# Side-chain swaps in an antibody against a CPCC domain protein

The target is a cysteine-rich CPCC domain-containing protein from Enterobacterales: MIEKRSCLLPLEVGCAACHYLVFKDKKESFFEICPVCGWQNDGTKGNEYSGCNHSSMNDYRQTEDFEKNCLANSTFYIKSP

The starting antibody Fv, numbered sequentially along each chain: VH: QVQLQESGPGLVKPSETLSLTCTVSGFTDTYSLIHWVRQAPGKGLEWLGVIFDPELISYNTPFTSRLTISVDTSKNQFSLKLSSVTAADTAVYYCARTDRYYDTHWGQGTLVTVSS VL: EIVLTQSPDFQSVTPKEKVTITCRASQSVINYLHWYQQKPDQSPKLLIKHASELMSGIPSRFSGSGSGTDFTLTINSLEAEDAATYYCQQMRTARSTFGQGTKLEIK

All structures and binding changes here are a model's predictions, not measurements.

## Heavy-chain Y102M

Q: Heavy-chain Y102, in CDR-H3, rests against target C52. Will Y102M strengthen predicted binding?

A: Yes, and this mutant becomes the baseline. M102 touches both target G51 and C52, perhaps because a flexible side chain fits this helical patch better than a ring.

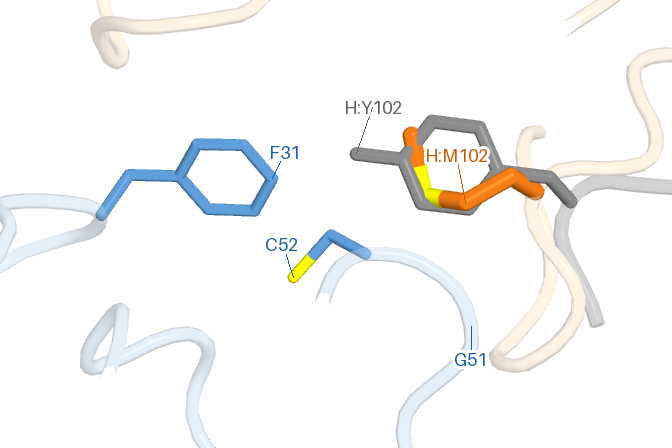
Heavy-chain Y102M near target F31, G51 and C52, with the old side chain gray, the new one orange and target residues blue. Here and below, any dashes link polar atoms that lie close in one sampled model; the discussion ignores those that don't recur across predictions.

## Heavy-chain L56K

Q: Heavy-chain L56, in CDR-H2, lies against target K26 and F30. How is L56K predicted to fare against the baseline?

A: It fares far worse, so leucine stays. The mutant cannot be placed reliably, leaving its contacts unknown. A positive charge may be unwelcome beside a lysine and an aromatic ring.

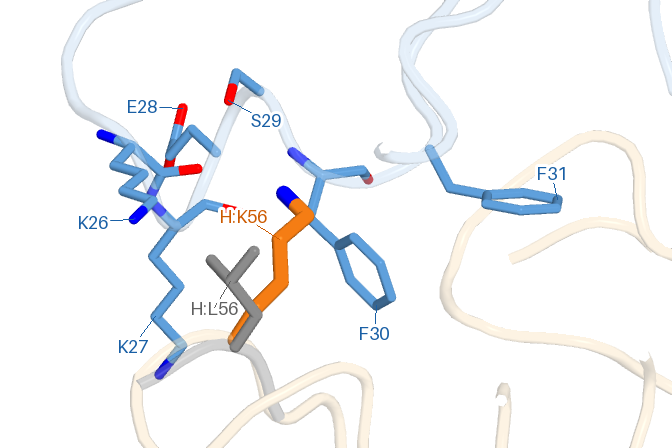
Heavy-chain L56K laid onto the baseline's pose, near target K26, K27 and F30.

## Heavy-chain S58H

Q: Heavy-chain S58, in CDR-H2, only grazes target F30. Is predicted binding better, worse or the same with S58H?

A: Better, and the swap is kept. H58 meets target K27 and hydrogen-bonds to its backbone. This apparently outweighs less favorable changes: heavy-chain R100 loses its salt bridge to target E48, heavy-chain D29 nears that like-charged glutamate, and light-chain A94 leaves target F30.

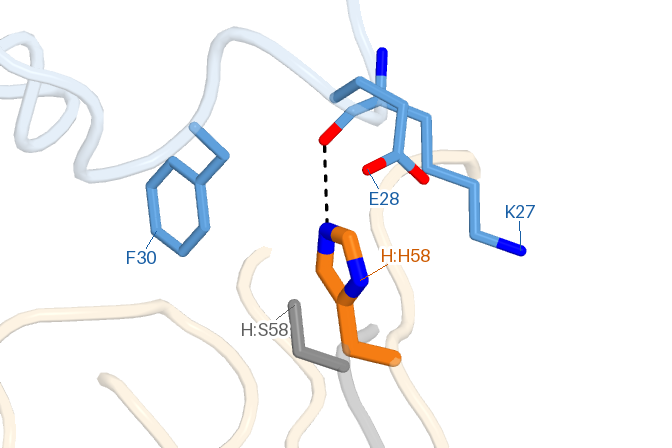
Heavy-chain S58H near target K27, E28 and F30.

## Light-chain Y32L

Q: Light-chain Y32, in CDR-L1, touches and hydrogen-bonds to target Q40 in the baseline. Is Y32L expected to engage the target more strongly?

A: Yes, and it carries forward. L32 gives up the hydrogen bond and settles against target C52, whose largely nonpolar side chain may suit leucine.

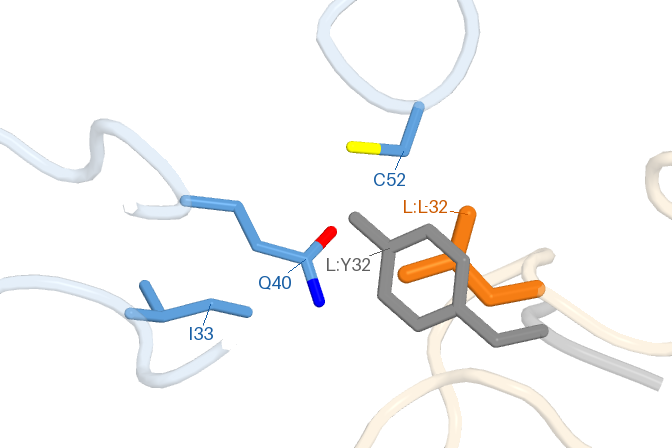
Light-chain Y32L near target I33, Q40 and C52.

## Heavy-chain L56W

Q: Heavy-chain L56 now contacts target K27 and F30. How does L56W fare in the predictions?

A: Far worse, and it is dropped. W56 reaches target K26, F30 and G43 and hydrogen-bonds to the K26 backbone, while heavy-chain E55 gains a salt bridge to that lysine. These contacts do not explain the loss, though the bulky ring may be hard to accommodate.

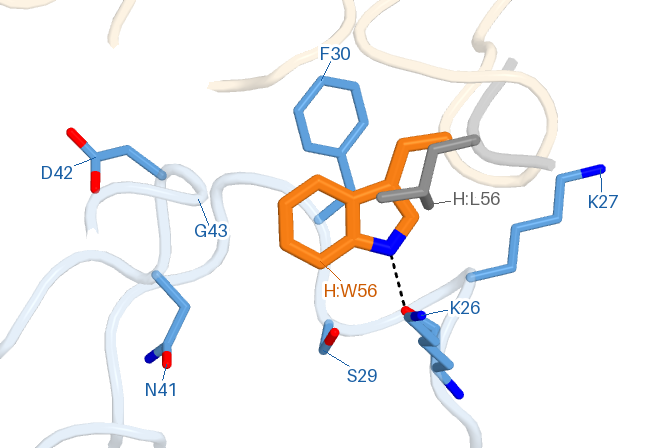
Heavy-chain L56W near target K26, K27, F30 and G43.

## Light-chain T93Y

Q: Light-chain T93, in CDR-L3, brushes target F31 and E32. Is modelled binding better, worse or the same with T93Y?

A: About the same, so threonine stays. Light-chain R92 gains a hydrogen bond to the target F31 backbone, but Y93 remains at the fringe, where its ring probably adds little.

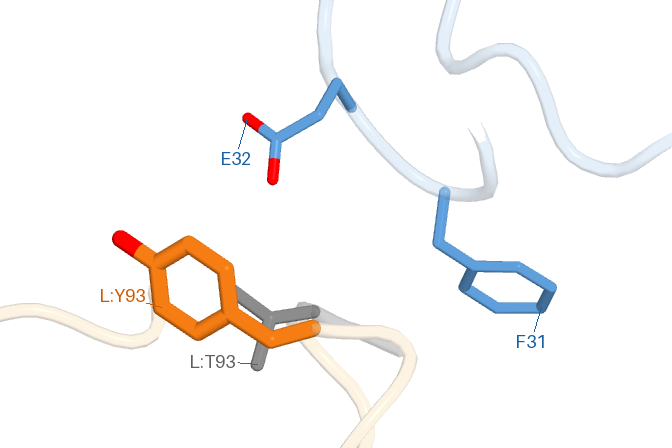
Light-chain T93Y near target F31 and E32.

## Heavy-chain L33W

Q: Heavy-chain L33, in CDR-H1, nestles against target F30 and F31. Will L33W tighten predicted binding?

A: No, predicted binding is far weaker, and leucine remains. W33 touches the same two phenylalanines, so the contacts give no explanation. The space may be too small for tryptophan.

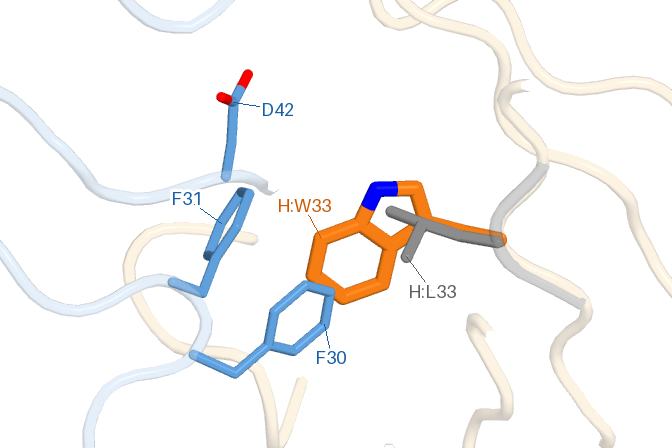
Heavy-chain L33W near target F30, F31 and D42.

## Heavy-chain R100Y

Q: Heavy-chain R100, in CDR-H3, lies along target T44 and E48 and hydrogen-bonds to the backbones of target Y49 and G51. How is R100Y expected to fare?

A: Far worse, so the baseline stands. Y100 keeps only the backbone-to-backbone bond with target G51. A rigid ring probably cannot reproduce arginine's reach and hydrogen bonding along this loop.

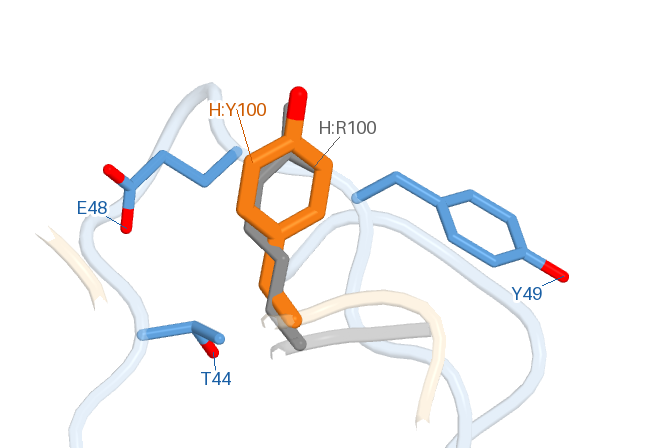
Heavy-chain R100Y near target T44, E48 and Y49.

## Heavy-chain R100W

Q: Heavy-chain R100W replaces that same arginine, which contacts target T44, E48, Y49 and G51. Is computed binding better, worse or the same?

A: Far worse, and arginine stays. W100 holds on to target E48 and G51 but loses T44 and the bond to Y49. Both aromatic swaps share these losses, suggesting that those contacts matter.

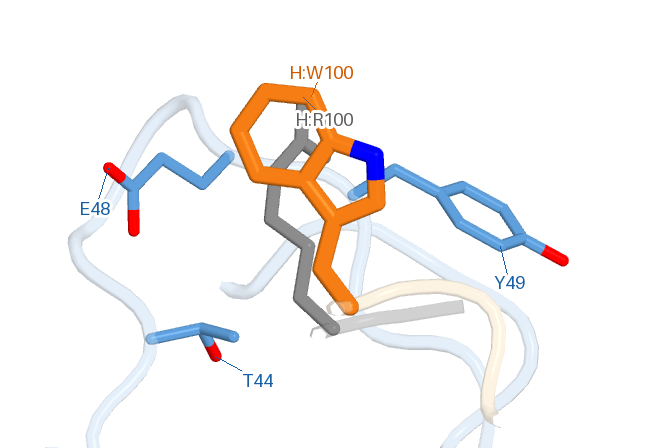
Heavy-chain R100W near target T44, E48 and Y49.

## Light-chain E53T

Q: Light-chain E53, in CDR-L2, scarcely reaches target H54. Is E53T predicted to bind more strongly?

A: No, about as strongly, and it is set aside. T53 has no consistent target contact, so this position likely contributes little.

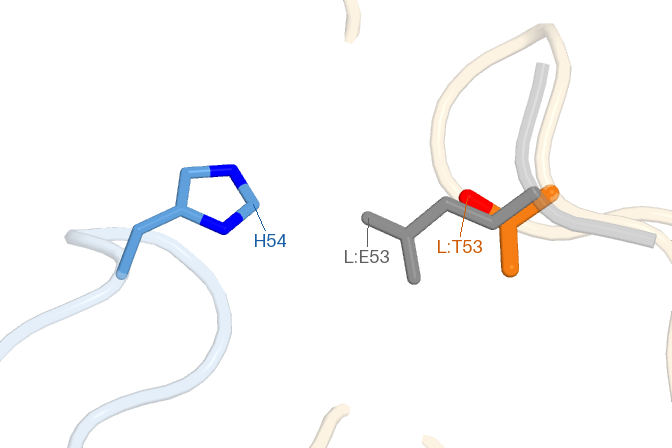
Light-chain E53T near target H54.

## Light-chain N31D

Q: Light-chain N31, in CDR-L1, makes glancing contact with target H54. How does N31D fare in the model?

A: It fares better and joins the baseline. D31 hydrogen-bonds to target H54, plausibly because a carboxylate is a stronger acceptor than an amide. Light-chain H50 and R92 gain hydrogen bonds to the backbones of target G51 and F31, respectively, while heavy-chain M102 loses a contact with that phenylalanine.

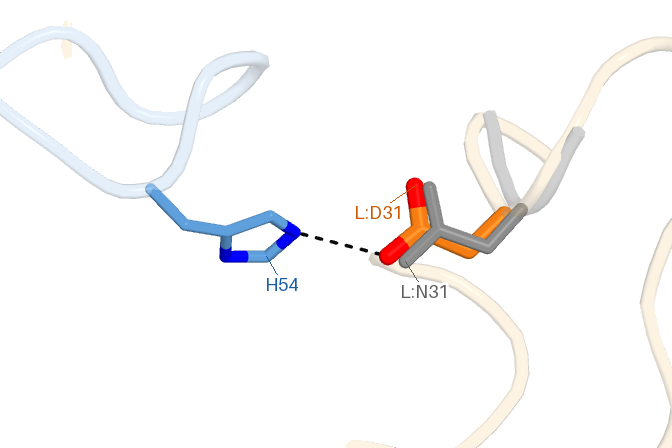
Light-chain N31D near target H54.

## Heavy-chain F52V

Q: Heavy-chain F52, in CDR-H2, spans target F30 and G43. Does F52V leave predicted binding better, worse or the same?

A: Worse, so phenylalanine is retained. V52 touches only target F30 and seems too short to bridge both loop residues. Heavy-chain M102 regains target F31 without making up the difference.

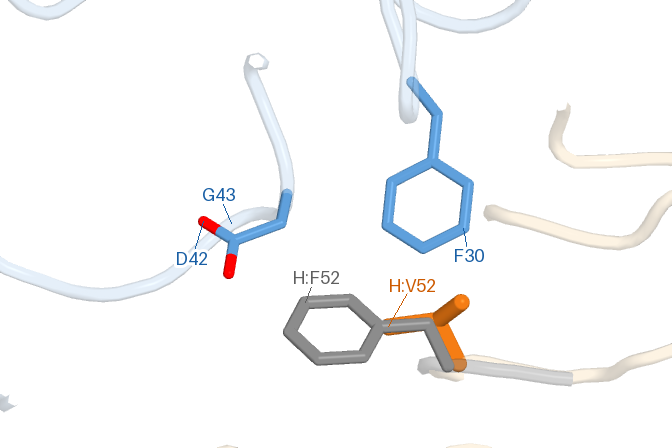
Heavy-chain F52V near target F30, D42 and G43.

## Light-chain L32R

Q: Light-chain L32 sits against target C52. Will L32R give stronger modelled binding?

A: No, it is about equal, and leucine stays. R32 hydrogen-bonds to target Q40 and the C52 backbone, while light-chain R92 loses its bond to target F31. The new polar contacts may simply offset what is lost.

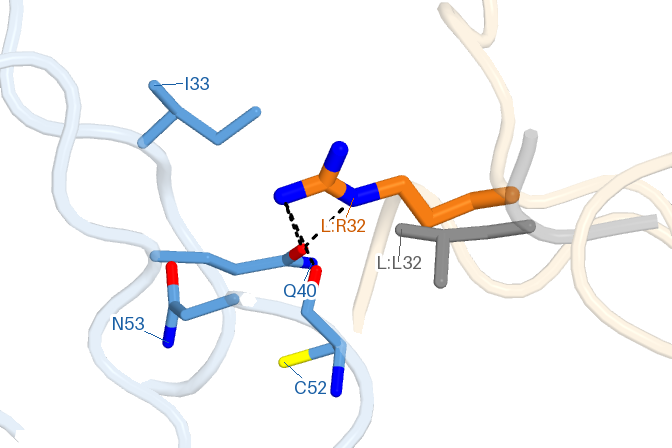
Light-chain L32R near target Q40 and C52.

## Heavy-chain L56V

Q: Heavy-chain L56 now leans on target F30 alone. How is L56V predicted to compare with the baseline?

A: It fares about equally and is not adopted. V56 contacts target K26 and F30. Heavy-chain D53 gains a salt bridge to target K26, while heavy-chain I57 loses its backbone bond to target K27. Taken with lysine and tryptophan, this suggests the position suits a modest nonpolar side chain.

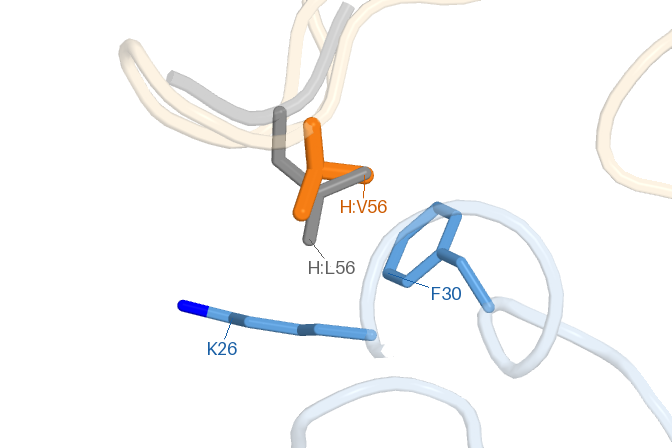
Heavy-chain L56V near target K26 and F30.

## Heavy-chain Y31H

Q: Heavy-chain Y31, in CDR-H1, covers target D42, G43 and T44 and hydrogen-bonds to the D42 backbone. Is expected binding better, worse or the same with Y31H?

A: Worse, so tyrosine remains. H31 keeps the hydrogen bond but rests only on target T44, and light-chain R92 loses its bond to target F31. The smaller ring probably covers too little of the loop.

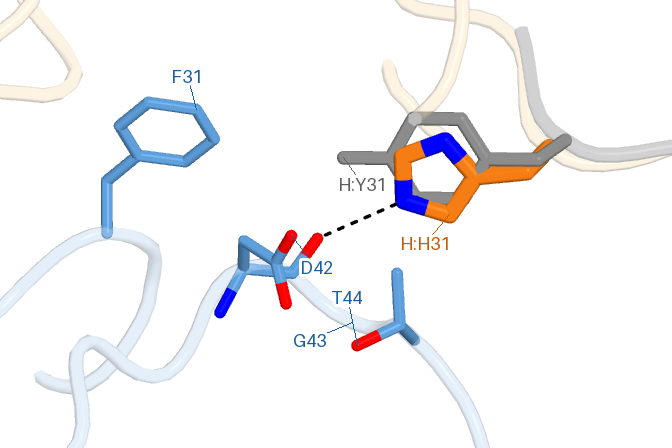
Heavy-chain Y31H near target D42, G43 and T44.

## What this target wants from a binder

The best design combines heavy-chain S58H and Y102M with light-chain N31D and Y32L. Its interface is confidently modelled, and it is predicted to bind far better than the start.

Its sequence: VH: QVQLQESGPGLVKPSETLSLTCTVSGFTDTYSLIHWVRQAPGKGLEWLGVIFDPELIHYNTPFTSRLTISVDTSKNQFSLKLSSVTAADTAVYYCARTDRYMDTHWGQGTLVTVSS VL: EIVLTQSPDFQSVTPKEKVTITCRASQSVIDLLHWYQQKPDQSPKLLIKHASELMSGIPSRFSGSGSGTDFTLTINSLEAEDAATYYCQQMRTARSTFGQGTKLEIK

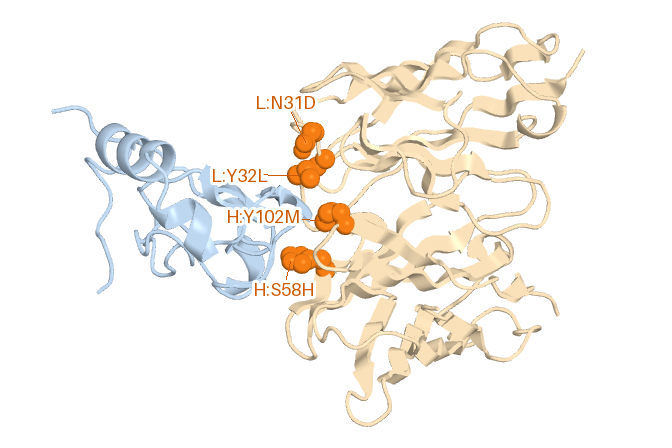
The final complex, with the target pale blue, the binder pale orange and side chains that differ from the start as orange spheres.

Around target F30, F31 and the D42–T44 loop, the predictions favor side chains of well-matched size: leucine at heavy-chain 33, leucine or valine at heavy-chain 56, and the rings of heavy-chain Y31 and F52. Beside target C52, they favor flexible, nonpolar heavy-chain M102 and light-chain L32, though arginine does about as well at the latter position.

They also favor three hydrogen-bonding side chains: heavy-chain R100 at the target Y49 backbone, heavy-chain H58 at the target K27 backbone, and light-chain D31 at target H54.

In the heavy chain, the predictions argue against tryptophan at 33 or 56, lysine at 56, tyrosine or tryptophan at 100, and the smaller histidine at 31 or valine at 52. The swaps tried at the peripheral light-chain positions 53 and 93 make little predicted difference.